The binder covered a largely helical surface of the LprI N-terminal domain-containing protein from Solirubrobacter, where a hydrophobic patch lay between a short loop and exposed arginines. All structures and effects described here came from computation, not from experiment.

Target sequence: MRWCALVLGLIVVGCGGPDREAFVREANTACRDRAAGQEALGALPTDELLDASTKLYEQELARLKALEPPEKDRAAHARWVRANAEVVEAWRRYAADADSRAARERVLVRFDRAAELAGELGLSQCDG

Starting nanobody: QVQLVESGGGLVQAGGSLRLSCAASGRTKIISANGWFRQAPGKEREFVAAIRKDDGSTYYADSVKGRFTISRDNAKNTVYLQMNSLKPEDTAVYYCAASFFDSLDYGSEGIYDYWGQGTQVTVSS

The predicted pose of the binder on its target:
């Protein structure tokens, strides 16, 4: 049987990758968990904040890499994962040099880029 | 990607009151804390007040405790500074600021990532 799924009650034969609704749900869950983890830290001295934040973003990145987007979203997902890897690297550099305003600004720039790409993917918990 | 605009400054007599506003626009969801700073002529900019977005905790410089109140309207993305019992030494340009980080160092300019252009407050004797 070589059918792709048709709407309206046809027997479903998968024609592509994972369901977009599952991809969006799982992506938003990863981002929401990172945001909740950051909120749960509360206010900390700067050095402790930087270390804890780096770990949260590393954990998030690992989850984003493990997501399985539908075929049509694979390129956009890959760009978004790369942008999030750059966020993690920016956090690591800032944690290594907490007095650097340039390192701090790079975190913000990389975060904005990752958020923009998340918005293009429709990931409402990841775009800001 | 966050813009801050202050308003509400002006000339007021000693003992009077003013309310400053700071409207935020852009990617405001990333803001973790807001602050007010001021700079009097010939002086370094100094901390006035801060408010934490998540739980509304407030922090004040000793010179303004009991006279100034910081508050935040989350629906409007606007921070306020209510200034009562104003004194001539409160004369300054007042700046609002916002931080991406939720750091305990609220009095340090270095934790604030976004700044407004400032609004003049003049208190006459």
């Amino acid at each position: 049987m070589r059918w792709c799924a048709l709407v309206l009650g046809l027997i479903v034969v998968g024609c592509g990758g994972p369901d977009r609704e599952a991809f969006v749900r799982e992506a938003n869950t990863a981002c929401r968990d990172r945001a909740a983890g950051q909120e749960a830290l509360g206010a900390l001295p700067t050095d402790e904040l930087l270390d804890a934040s780096t770990k949260l973003y590393e954990q998030e990145l690992a989850r984003l890499k493990a997501l399985e987007p539908p075929e049509k979203d694979r390129a956009a997902h890959a760009r978004w994962v790369r942008a999030n890897a750059e966020v993690v690297e920016a956090w690591r550099r800032y944690a290594a040099d907490a007095d650097s305003r340039a390192a701090r600004e790079r975190v913000l720039v990389r975060f904005d880029r990752a958020a923009e790409l998340a918005g293009e993917l429709g990931l409402s918990q990841c775009d800001g | 990607q966050v813009q801050l605009v202050e308003s509400g400054g002006g000339l007021v007599q000693a003992g009077g009151s003013l309310r400053l506003s700071c409207a935020a626009s852009g990617r405001t969801k990333i803001i973790s804390a807001n602050g007010w700073f001021r700079q009097a002529p010939g002086k370094e900019r100094e901390f006035v007040a801060a408010i934490r977005k998540d739980d509304g905790s407030t922090y004040y410089a000793d010179s303004v405790k009991g006279r100034f109140t910081i508050s935040r309207d989350n629906a409007k993305n606007t921070v306020y500074l209510q200034m009562n019992s104003l004194k001539p030494e409160d004369t300054a340009v007042y700046y609002c600021a916002a931080s991406f980080f939720d750091s305990l160092d609220y009095g340090s300019e270095g934790i604030y990532d976004y700044w407004g252009q400032g609004t003049q407050v003049t208190v006459s004797s």

Residues were numbered sequentially along each chain, not by an antibody scheme. Each step mutated the best design so far, called the parent.

The first step was I111L in the binder's CDR3, where the isoleucine's backbone hydrogen-bonded to target R104. In simulations of the complex, the variant bound about as favorably as the parent, which was retained. Leucine preserved the bond, as expected for a main-chain contact.

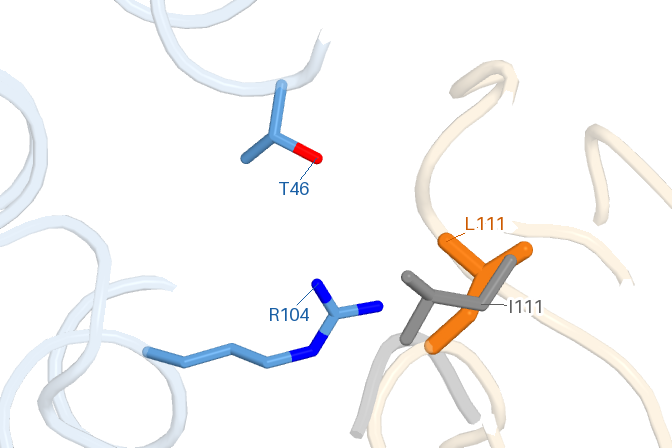
I111L beside target T46 and R104, with the old side chain in gray, the new one in orange and target residues in blue. The close-ups each come from a single predicted structure, whose polar contacts are dashed; a bond that most other predictions lack is treated as absent in the text.

Next came F100Y+D102Y+Y106F+Y114H, all in CDR3. Binder F100 had packed against target L108 and F111, and D102 against target A43, while Y106 and Y114 only grazed the target. Checked in silico, the set looked like a downgrade and was dropped. No reliable binding mode emerged, and no single mutation could be blamed.

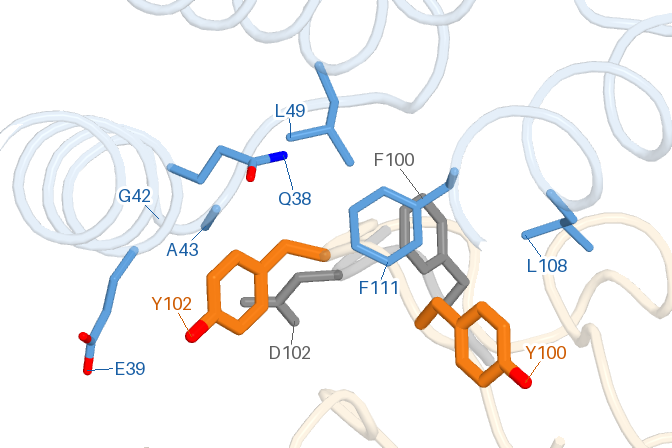
D102Y and F100Y near target G42, A43, L108 and F111.

F101P replaced a CDR3 ring that lay against target L49, W91, Y94 and R104. The prediction was a large step backward, and the parent stood. The variant could not be placed with confidence; proline probably covered too little of the patch or distorted the loop.

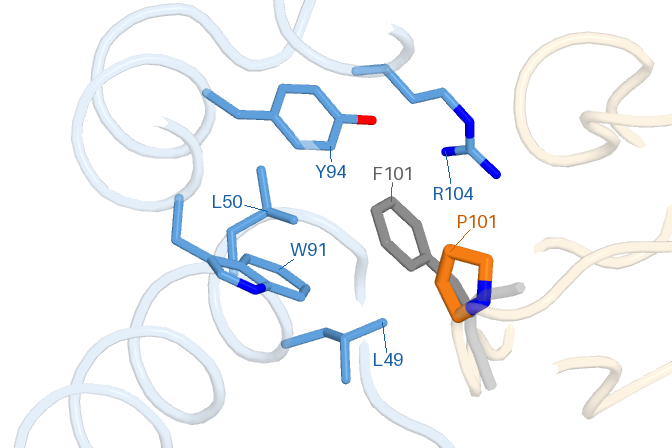
F101P, overlaid on the parent's pose, with target L49, W91, Y94 and R104.

F101L changed the same ring to a branched aliphatic side chain. The modelled variant bound more favorably and became the parent. Leucine kept the ring's partners and added target L50, while binder F100 gained target R104 and V107. Leucine may have fitted the hydrophobic patch better and let its neighbor settle.

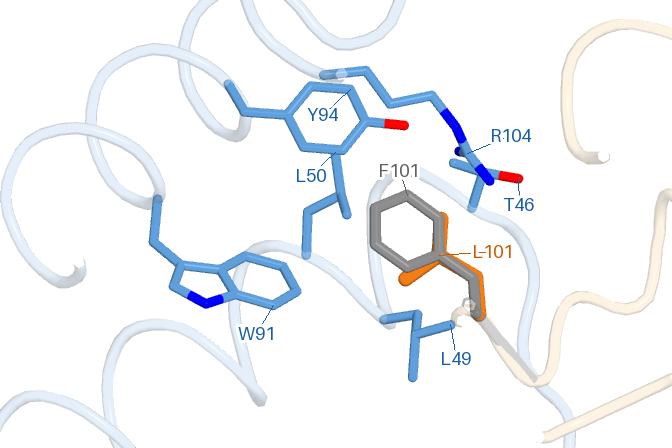
F101L among target L49, L50, W91, Y94 and R104.

D102N altered a CDR3 aspartate that rested on target A43 and shared a backbone hydrogen bond with target L44. In silico this was an upgrade, and it was carried forward. Asparagine kept those contacts, packed against target G42 and hydrogen-bonded to its backbone, plausibly because an amide can donate a hydrogen bond where a carboxylate cannot. Binder D54 also lost its like-charge contact with target E39.

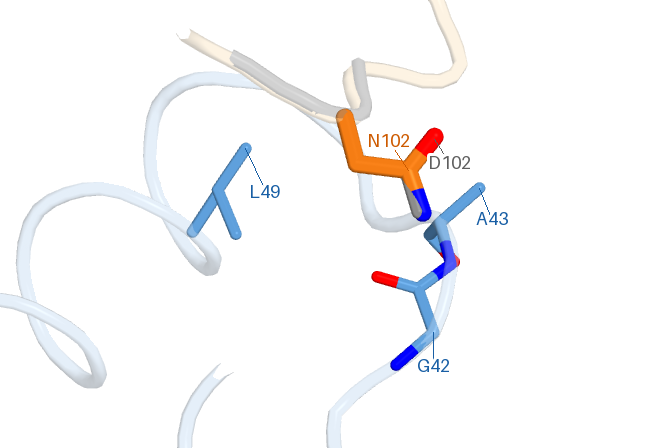
D102N beside target G42, A43 and L49.

F100L exchanged a ring that by now touched target W91, R104, V107, L108 and F111. Predicted binding fell sharply, and the mutation was discarded. Leucine held only target L108, suggesting that it made a poor substitute on this broad surface.

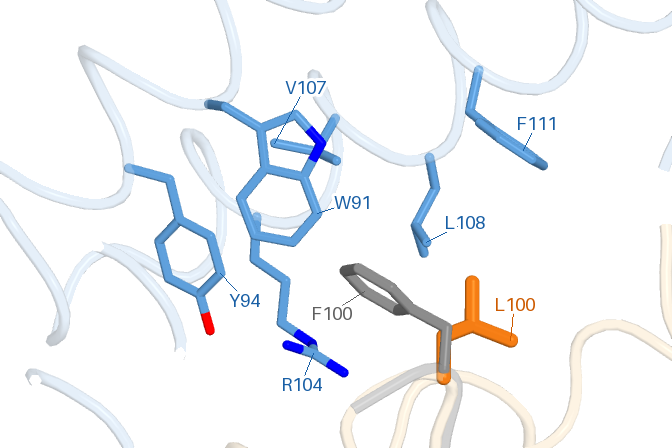
F100L facing target W91, V107, L108 and F111.

L101G removed the binder side chain lying against target L49, L50, W91, Y94 and R104. The simulated variant bound far less favorably and was not kept. No dependable pose was found. Like the proline result, this suggested that the position needed a substantial hydrophobic side chain.

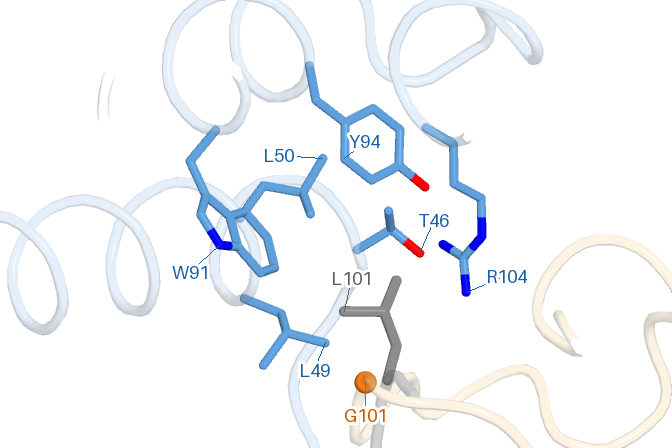
L101G with target L49, L50, W91 and Y94.

F100E put a charge in place of the binder ring spanning target W91, R104, V107, L108 and F111. The computed result was a wash, so phenylalanine stayed. Glutamate merely brushed target R104 and L108, and binder L101 lost target W91. The contacts did not explain why glutamate was tolerated when leucine was not.

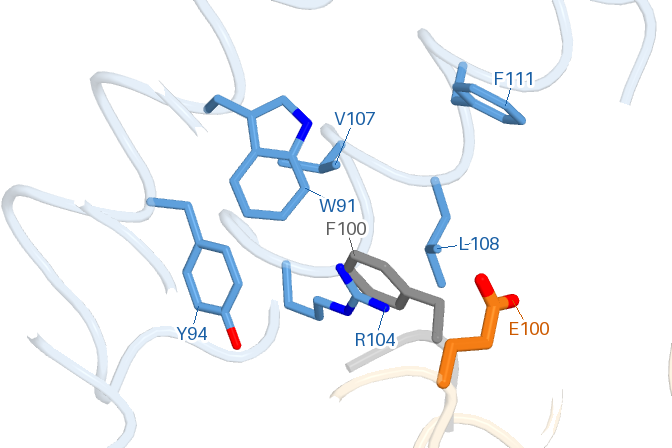
F100E near target W91, R104, L108 and F111.

The next step combined A33M+D54S+L104D+I111E. Binder A33 in CDR1 had no stable contact, and D54 in CDR2 skimmed target G42. In CDR3, L104 lay on target A43, L44 and P45, and I111 made its backbone bond to target R104. The combination was predicted to be an improvement and became the parent.

Binder E111 kept that bond and added a salt bridge to target R104 and a hydrogen bond to target T46. Binder D104 still held target L44 and P45, S54 grazed target E39, and M33 made no lasting contact, while L101 lost target L50 and Y94. The new charge pair was a plausible source of the gain, but no variant isolated it.

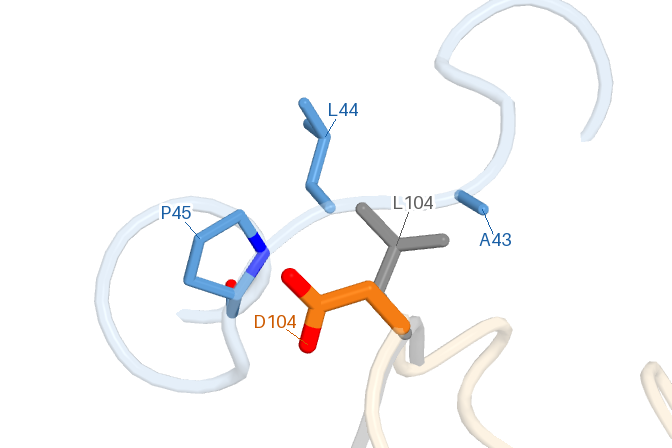
L104D against target A43, L44 and P45.

S99W+F100Y+N102G+E111D followed in CDR3. Binder S99 had hydrogen-bonded to target R104, F100 had covered the hydrophobic patch, N102 had gripped target G42 to L44, and E111 had linked target T46 and R104. In simulations the variant bound far less favorably, and it was set aside. Tryptophan found no steady partner, tyrosine lost target R104 and V107, and glycine gave up the loop contacts. Aspartate kept only the backbone bond, perhaps being too short for the salt bridge. Any of these losses could have contributed.

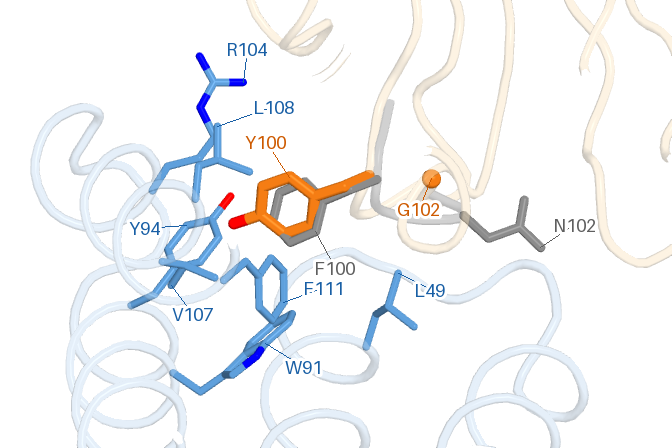
F100Y and N102G with target L49, W91, L108 and F111.

In S54E+S99T+G110N+Y112P, binder S54 had lightly touched target E39, S99 had bonded to target R104, G110 had bonded through its backbone to target R101, and Y112 had brushed both arginines. The in silico check showed a large downgrade, leaving the parent in place. The complex had no trustworthy pose. Repulsion from target E39 or a strained CDR3 backbone were possible causes.

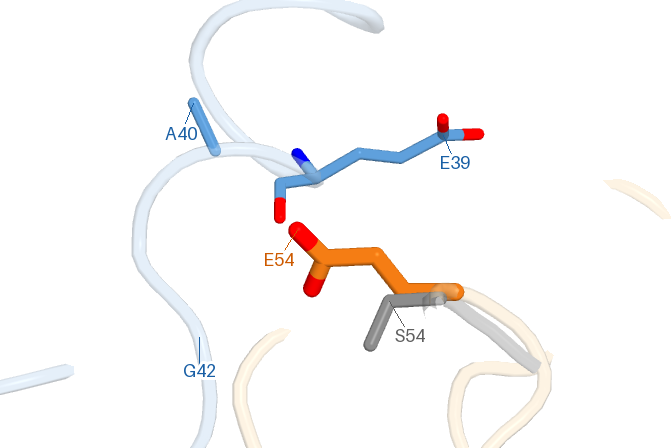
S54E, overlaid on the parent's pose, near target E39, A40 and G42.

F100W enlarged the binder ring that sat on target W91, R104, V107, L108 and F111. This was a large predicted setback and was not adopted. Tryptophan reached target Y94 but lost R104, and binder N102 lost its backbone bond to target L44. The extra bulk may have displaced the loop.

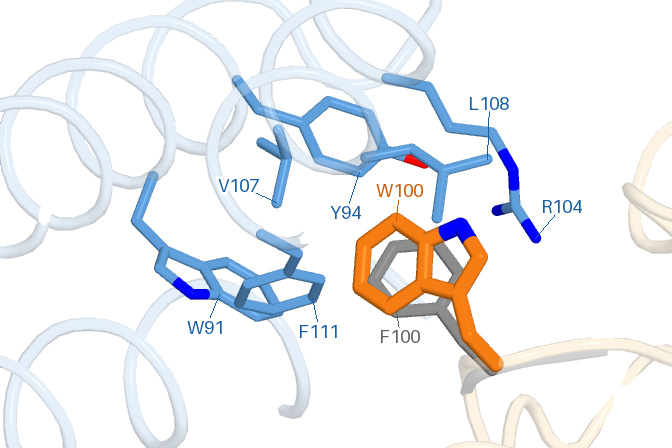
F100W among target W91, Y94, V107, L108 and F111.

S103L+E111K+D113L+Y114Q changed more of CDR3. Binder S103 and E111 had hydrogen-bonded to target T46, E111 and D113 had formed salt bridges with the target's arginines, and D113 and Y114 had leaned on target L108. Modelled binding was far less favorable, and the parent remained. No convincing pose was obtained. Removing both acids and placing lysine beside target R104 probably spoiled the charge match, although the mutations were not tested separately.

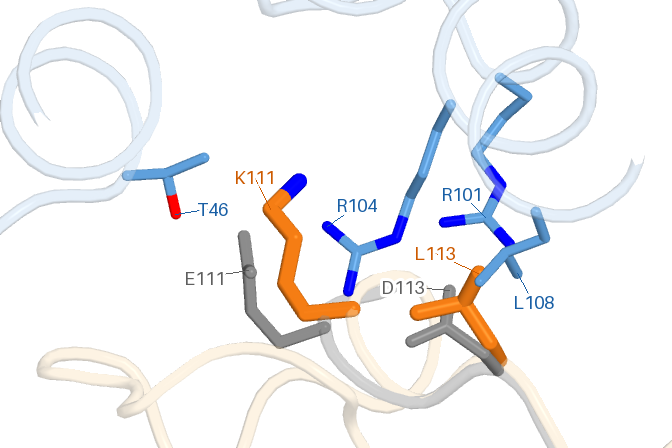
E111K and D113L, overlaid on the parent's pose, with target T46, R101, R104 and L108.

F100L was then tried in the newer parent, where the ring had the same partners as before. The calculation again showed a large downgrade, and phenylalanine was kept. Leucine now reached target W91, L108 and F111 but still missed R104 and V107. Hydrophobicity alone appeared insufficient here.

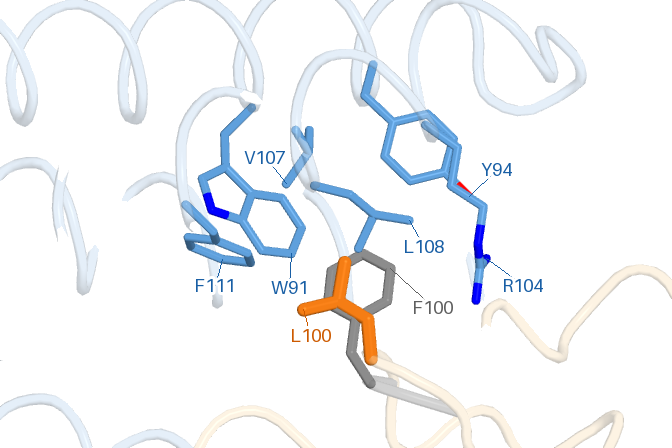
F100L in the newer parent, with target W91, R104, V107, L108 and F111.

L101I+N102H+D104L+E111S altered binder residues that had, respectively, packed on target W91, gripped target G42 to L44, rested on target L44 and P45, and linked target T46 and R104. The mutant was predicted to bind far worse and was rejected. Isoleucine traded target W91 for L49 and R104, histidine kept only the bond to target G42, and leucine regained target A43. Serine retained just its backbone bond, and binder S103 lost target T46. The weakened polar network was a likely, though unproven, cause.

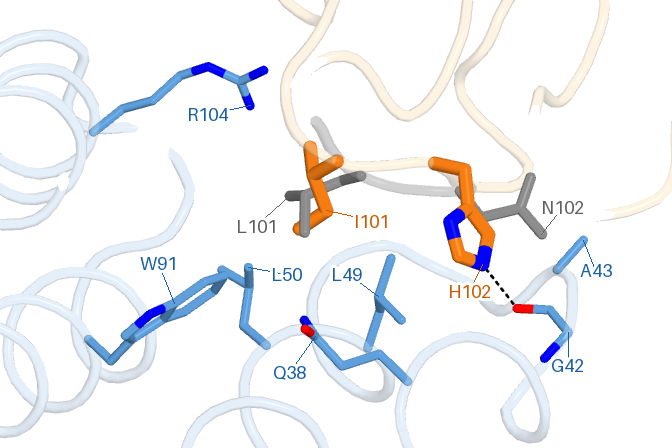
N102H and L101I near target G42, A43, L49 and W91.

The best design overall carried F101L, D102N and A33M+D54S+L104D+I111E. It was predicted to bind far better than the starting nanobody, with a confidently modelled interface.

Final sequence: QVQLVESGGGLVQAGGSLRLSCAASGRTKIISMNGWFRQAPGKEREFVAAIRKSDGSTYYADSVKGRFTISRDNAKNTVYLQMNSLKPEDTAVYYCAASFLNSDDYGSEGEYDYWGQGTQVTVSS

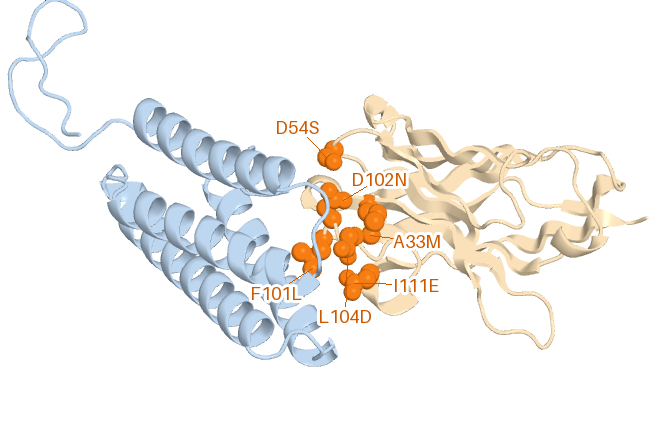
The final complex, with the target in pale blue, the binder in pale orange and side chains that differ from the start as orange spheres.

The predictions favored an interface carried mainly by CDR3. On the hydrophobic patch, they favored phenylalanine at binder position 100, against target W91, V107, L108 and F111, and leucine at 101, against target W91. Leucine or tryptophan at 100 and proline or glycine at 101 were best avoided, although the unexplained tolerance of F100E showed that a ring was not strictly required.

Along the target loop, the models preferred asparagine at binder position 102 for the backbone of target G42, while binder S103 bonded to target T46 and the backbone of residue 104 to target L44. Opposite target R101 and R104, they favored an acidic face of binder E111 and D113, supported by S99. Every set that shortened, neutralized or reversed binder E111 fared far worse in the predictions, though always alongside other mutations.